The target is phosphoribosyl-ATP pyrophosphohydrolase: MTDPKTLTSVAEFHKTFQHPILDQPTIPAEKRCELRVSLIAEELKELEEAIQNKDLVEIADALCDIQYVLSGAVLEFGLKDKFNALFEEVQRSNMSKACKSVKEAEETMKYYKEEKGVDSYYKEVDGLFLVFREGDNKTLKSIYYSPADLKSIIEQ

The starting design is a 93-residue minibinder: QSLPEILFEPERIFLRVGKLGRRYRRAAPLTPAEEDAFFARTVERIFERFLEAKGLTDAPAAEIAEARAELRALMRIFFVEIVREYRAERARQ

Folding the sequences together gives this model.
């Protein structure tokens, strides 16, 4: 898996203009952390204003700059070589909330009925099976859900 | 610590210069008078946002005026280059 261009392009910019790229996971000095937060917050305000002005070009511009400063933060926290794996682990965990088969869905429904007294049903969506609580249709996560383990990736 | 030292971190300035250039190119071509108005309006908005982001809108008026003048001078340097590059690109097309 190659690193995303949204990270490698910003790394090239940081290298060219001598902005920080750290090799190992790090929490920088307090003023650097404050700067990284401030850059993201300022671009978020640009996006909010662009939306209020219904200006799609400025919306796209702000979204690109949000991504740019987010990638800059990844580089400055020393996560360059780990960030793709970190994001993939978050994605794996998020997607594990859906059942991968009718069997998983039925086991999940049985768990909620027997252990929580909750009636539920499932729907197939693009090869996955989503379980919903009766009444309010809240999505119930699969009993095979597992949370992300980011610590082990950072510490490798 | 002076207002410029607090407000004008290099990475923040580079982001604003990039956005200034992209906004200029979307508005171009402009007459010289329109360029002056565009620059003044855009840099004033940048300065206001810098003060708001740091919670410094209440700083002493003389310090604010000095910092505003300093940002305007700095951004002028970049704007001259933005306009020159745009015109050179147009001439090659």

The site is mostly helical and rich in acid, including the target's Glu42, Glu43, Glu46, Glu49, Glu58, Asp61 and Asp65. Beside these lie its hydrophobic Phe13, Leu35, Leu39 and Val69. The binder faces them mainly with its second and third helices. All structures and binding outcomes here are computed, not measured. Each mutant changes the binder and is compared with the reference, the best design so far.

Problem: What does Arg12→Leu/Arg26→Glu do to the starting design?

Solution: It is predicted to weaken binding greatly. In the second helix, Leu12 still touches the target's Leu39 but loses arginine's hydrogen bond to Ser38 and salt bridge to Glu42. Glu26 gives up bridges to the target's Glu58 and Asp61, and probably repels Glu58.

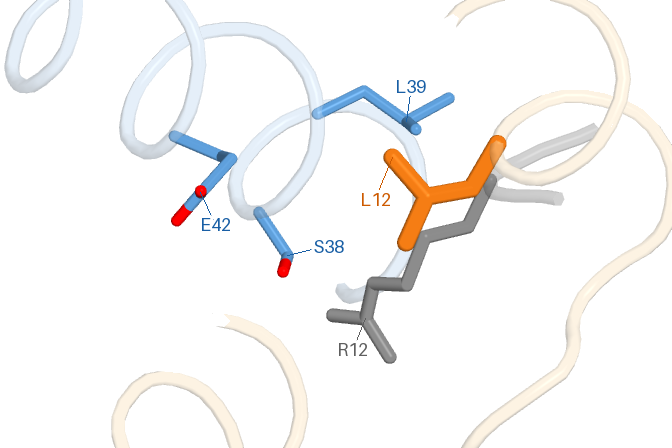
Arg12→Leu beside the target's Ser38, Leu39 and Glu42, with the old side chain gray, the new one orange and target residues blue. These views use one predicted model apiece and draw its polar contacts as dashes; some don't hold up in repeat predictions, and the text doesn't count them.

Problem: How does Glu9→Asp/Arg12→Tyr fare?

Solution: The pair is predicted to impair binding. Asp9, in a loop, gains a salt bridge to the target's Arg32. Tyr12 hydrogen-bonds to the target's Glu42, but a neutral ring cannot pair charges with it, and the Ser38 bond disappears. Those losses may outweigh the gain.

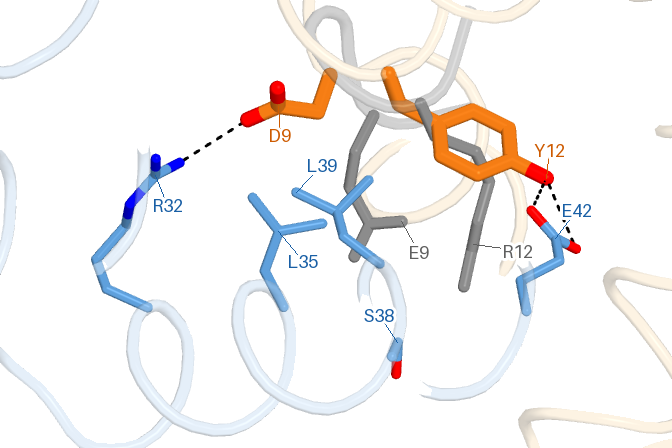
Arg12→Tyr/Glu9→Asp near the target's Arg32, Ser38 and Glu42.

Problem: What happens with Leu15→Val/Arg22→Ala?

Solution: Binding is predicted to weaken sharply, and the mutant cannot be placed reliably on the target. In the reference, Leu15 rests against the target's Leu39 and Val69, while Arg22 bridges Asp61 and Asp65. Shorter side chains plausibly fall short of both patches.

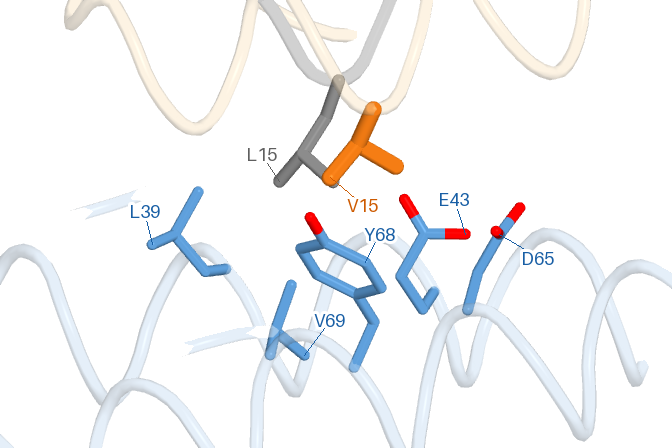
Leu15→Val near the target's Leu39 and Val69.

Problem: What about Lys19→His/Arg49→Glu?

Solution: These changes are predicted to impair binding. Lys19 forms salt bridges with the target's Glu43, Asp61 and Asp65, whereas the largely neutral histidine offers hydrogen bonds to Glu58 and Asp61. In the third helix, position 49 turns from attracting the target's Glu46 and Glu49 to sharing their charge.

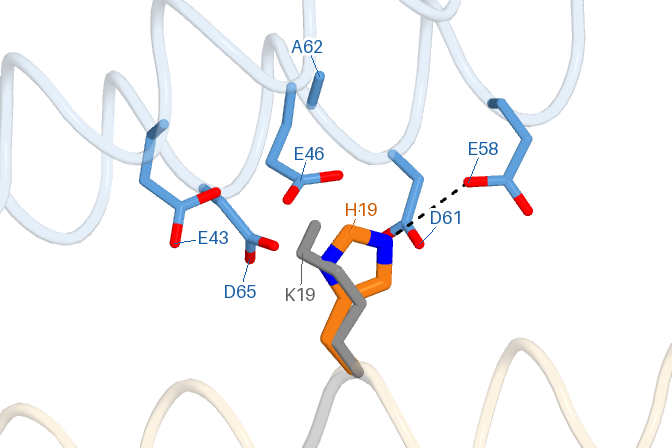
Lys19→His among the target's Glu43, Glu58, Asp61 and Asp65.

Problem: Where does Glu9→Tyr/Glu34→Gln lead?

Solution: It is predicted to strengthen binding and becomes the reference. Tyr9 lies against the target's Leu35, as glutamate did, and position 34 has no lasting contact either way. A ring may suit leucine better, and shedding two negative charges may suit an acidic target, but neither change is tested alone.

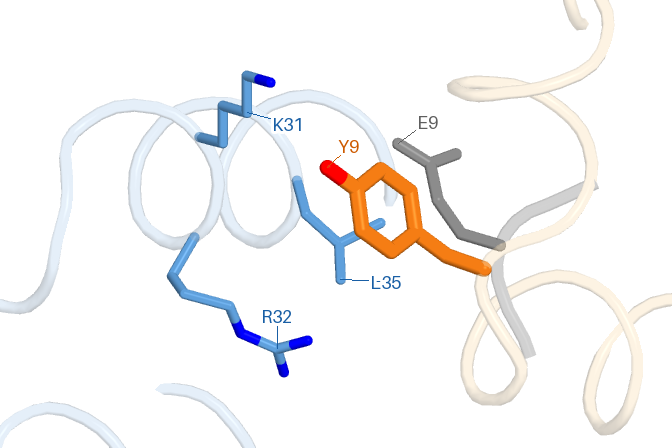
Glu9→Tyr beside the target's Lys31, Arg32 and Leu35.

Problem: What is the effect of Arg12→His/Phe14→His?

Solution: The mutant is predicted to weaken binding severely, with no dependable bound arrangement. It removes the arginine that holds the target's Ser38 and Glu42, along with the phenylalanine that meets Phe13, Phe17 and His19. Histidine probably lacks the reach and charge to stand in for arginine.

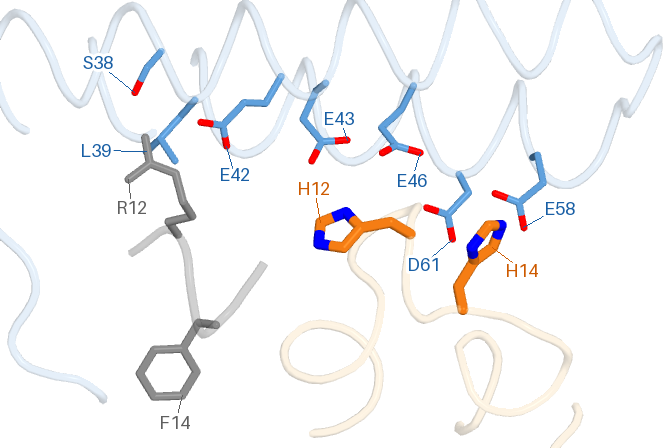
Arg12→His/Phe14→His laid onto the reference's pose, with the target's Ser38, Leu39 and Glu42.

Problem: How does Phe14→Ser/Ile46→Met compare?

Solution: This pair is predicted to improve binding and is carried forward. Ser14 only grazes the target's Phe13 and His19, and position 46 stays out of steady contact, so their own contacts don't explain the gain. Elsewhere, the binder's Arg16 bridges the target's Glu42, and its Glu52 and Lys54 meet Lys45 and Ser38 respectively. The ring at 14 appears dispensable.

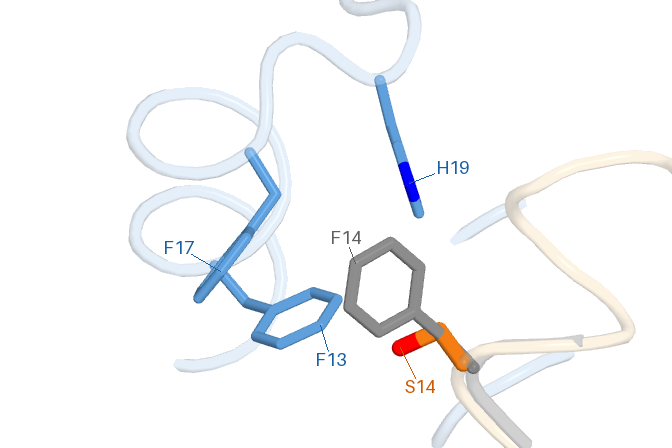
Phe14→Ser facing the target's Phe13, Phe17 and His19.

Problem: What comes of Gln1→Glu/Lys54→Ser?

Solution: Binding is predicted to stay about the same, so the reference stands. Glu1 touches the target's Lys31 as glutamine did, while Ser54 loses most of lysine's contact with Ser38. Both positions seem tolerant.

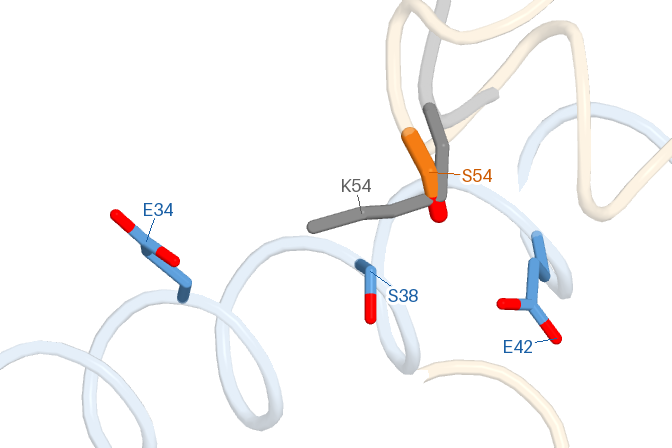
Lys54→Ser near the target's Glu34, Ser38 and Glu42.

Problem: What does Gln1→Leu/Arg12→Ile/Glu52→Tyr/Ala53→Tyr do?

Solution: It is predicted to impair binding heavily, leaving the binder's position uncertain. Isoleucine cannot supply Arg12's polar bonds, and tyrosine may crowd the spot where Ala53 meets the target's Ala41 and Glu42. The other two changes replace residues touching the target's Lys31 and Lys45, so the cause may be shared.

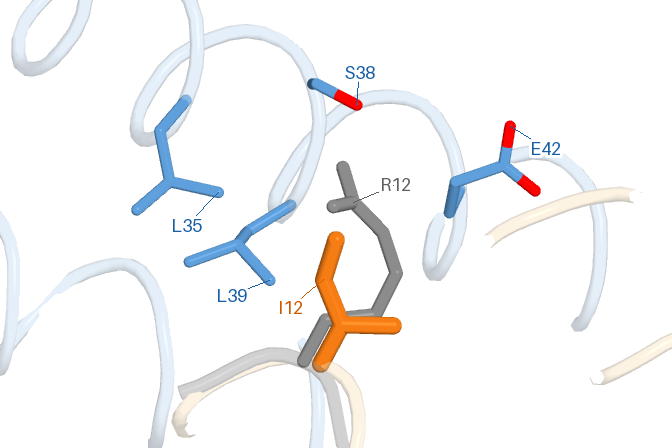
Arg12→Ile beside the target's Leu35, Ser38, Leu39 and Glu42.

Problem: And Arg16→Lys/Arg45→Gln/Arg49→Lys/Lys54→Val?

Solution: Together they are predicted to strengthen binding, giving a new reference. Lys16 keeps the salt bridge to the target's Glu42, and Lys49 keeps those to Glu46 and Glu49. Gln45 loses its bridge to the target's Glu49, and Val54 only brushes Ser38. Meanwhile, the binder's Glu52 gains a bridge to the target's Lys45, and its Arg26 switches from Asp61 to Asp55. No single change can take the credit.

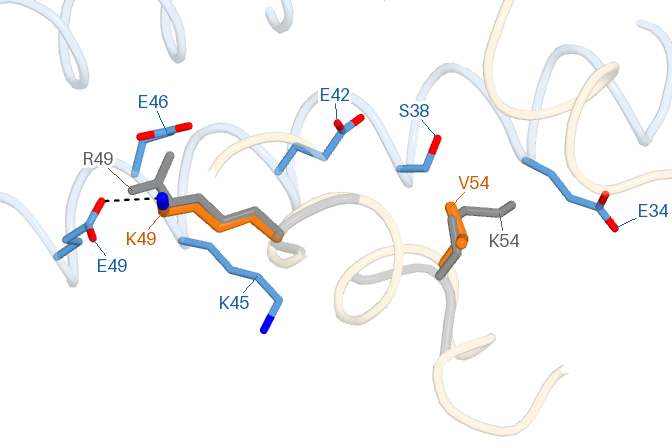
Arg49→Lys/Lys54→Val with the target's Ser38, Lys45, Glu46 and Glu49.

Problem: How does Tyr9→Met/Arg23→Ser turn out?

Solution: It is predicted to weaken binding substantially. Met9 preserves the contact with the target's Leu35, but Ser23 loses arginine's salt bridges to Glu46 and Glu58 and makes no steady contact. That missing link between two acids is the likelier cause.

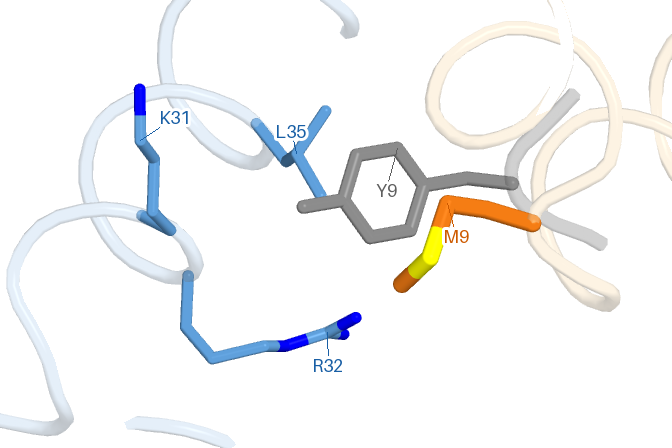
Tyr9→Met beside the target's Lys31, Arg32 and Leu35.

Problem: What follows from Glu11→Gln/Ser14→Asp/Lys19→Met/Phe50→His?

Solution: The set is predicted to impair binding badly, and no trustworthy complex emerges. Methionine lacks the charge that ties Lys19 to the target's acids, a plausible cause. However, the mutant also removes Glu11's bridge to the target's Arg32, puts an acid near Phe13 and replaces the ring resting on Glu42.

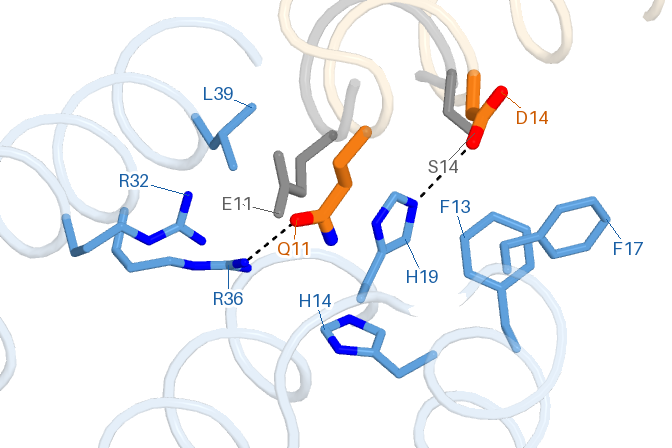
Glu11→Gln/Ser14→Asp near the target's Phe13, His19 and Arg32.

Problem: What about Glu11→Tyr/Lys49→Ile?

Solution: These are predicted to weaken binding. Tyr11 spreads over the target's Phe13, His14, His19 and Leu39 and hydrogen-bonds to His14, but gives up the Arg32 bridge. Ile49 keeps lysine's neighbors without its bridges to the target's Glu46 and Glu49. Extra packing apparently fails to repay the lost charge pairs.

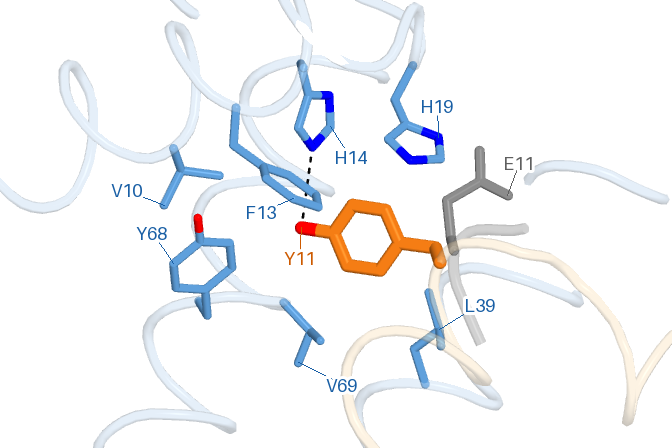
Glu11→Tyr against the target's Phe13, His14, His19 and Leu39.

Problem: How does Leu15→Ala/Arg26→Phe fare?

Solution: Binding is predicted to weaken. Ala15 no longer reaches the target's Val69. Phe26 lies against the target's Val57 and Asp61 but cannot form arginine's bridges to Asp55 and Glu58. Either loss could be responsible.

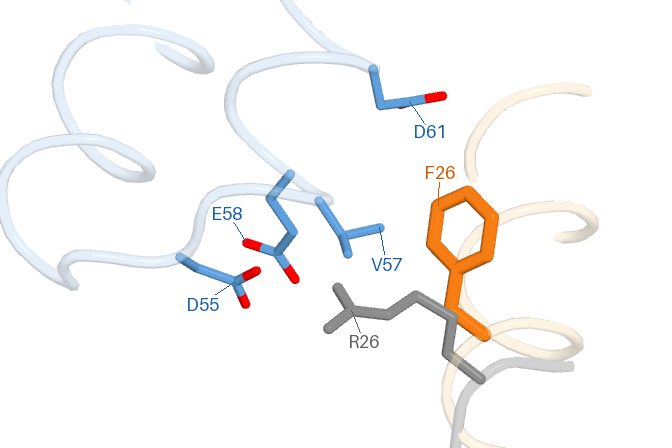
Arg26→Phe beside the target's Asp55, Val57, Glu58 and Asp61.

Problem: What happens with Arg12→Trp/Ala53→Tyr?

Solution: The pair is predicted to impair binding greatly. Trp12 hydrogen-bonds to the target's Glu42 but loses the salt bridge and the Ser38 bond. Tyr53 meets the target's Leu35, Ser38 and Leu39 instead of Ala41, Glu42 and Lys45, suggesting that the bulky rings shift the fit.

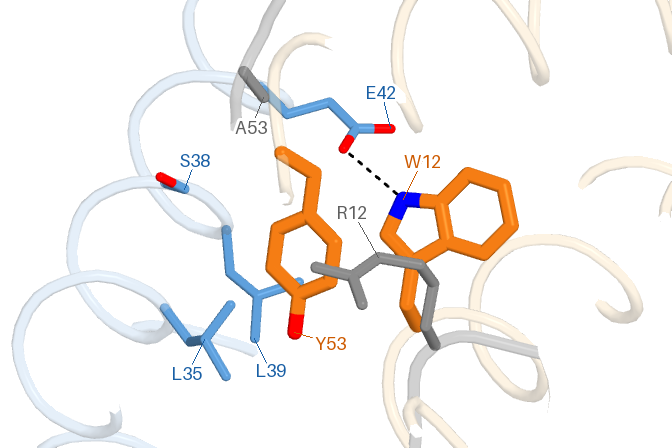
Ala53→Tyr/Arg12→Trp near the target's Leu35, Ser38, Leu39 and Glu42, with the old binder laid onto the new pose.

The best design carries Glu9→Tyr/Phe14→Ser/Arg16→Lys/Glu34→Gln/Arg45→Gln/Ile46→Met/Arg49→Lys/Lys54→Val. It has a confidently modelled interface and is predicted to strengthen binding greatly over the start.

Its sequence is: QSLPEILFYPERISLKVGKLGRRYRRAAPLTPAQEDAFFARTVEQMFEKFLEAVGLTDAPAAEIAEARAELRALMRIFFVEIVREYRAERARQ

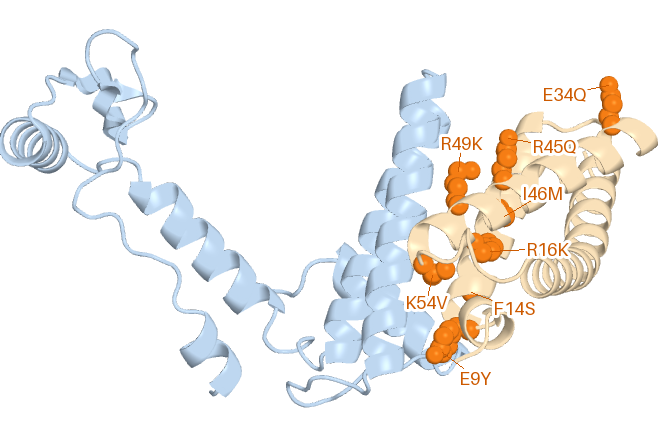
The final complex, with the target pale blue, the binder pale orange and the side chains that differ from the start as orange spheres.

The predictions favor long, positive side chains facing this target's acids. On the binder, that means Arg12 for the target's Ser38 and Glu42, Lys19 and Arg22 for Asp61 and Asp65, Arg23 for Glu46 and Glu58, and Arg26 for Asp55 and Glu58. Lysine or arginine serves at binder positions 16 and 49.

Around that charged core, the favored binder has Leu15 reaching the target's Val69, Tyr9 on Leu35, Glu11 paired with Arg32 and a small residue at 53. Its positions 1, 14, 45 and 54 look more forgiving. Since changes always come in groups, these preferences are inferences. The predictions argue against placing acids opposite the target's acids, shortening Leu15, putting a large ring at 53 and, most consistently, replacing Arg12.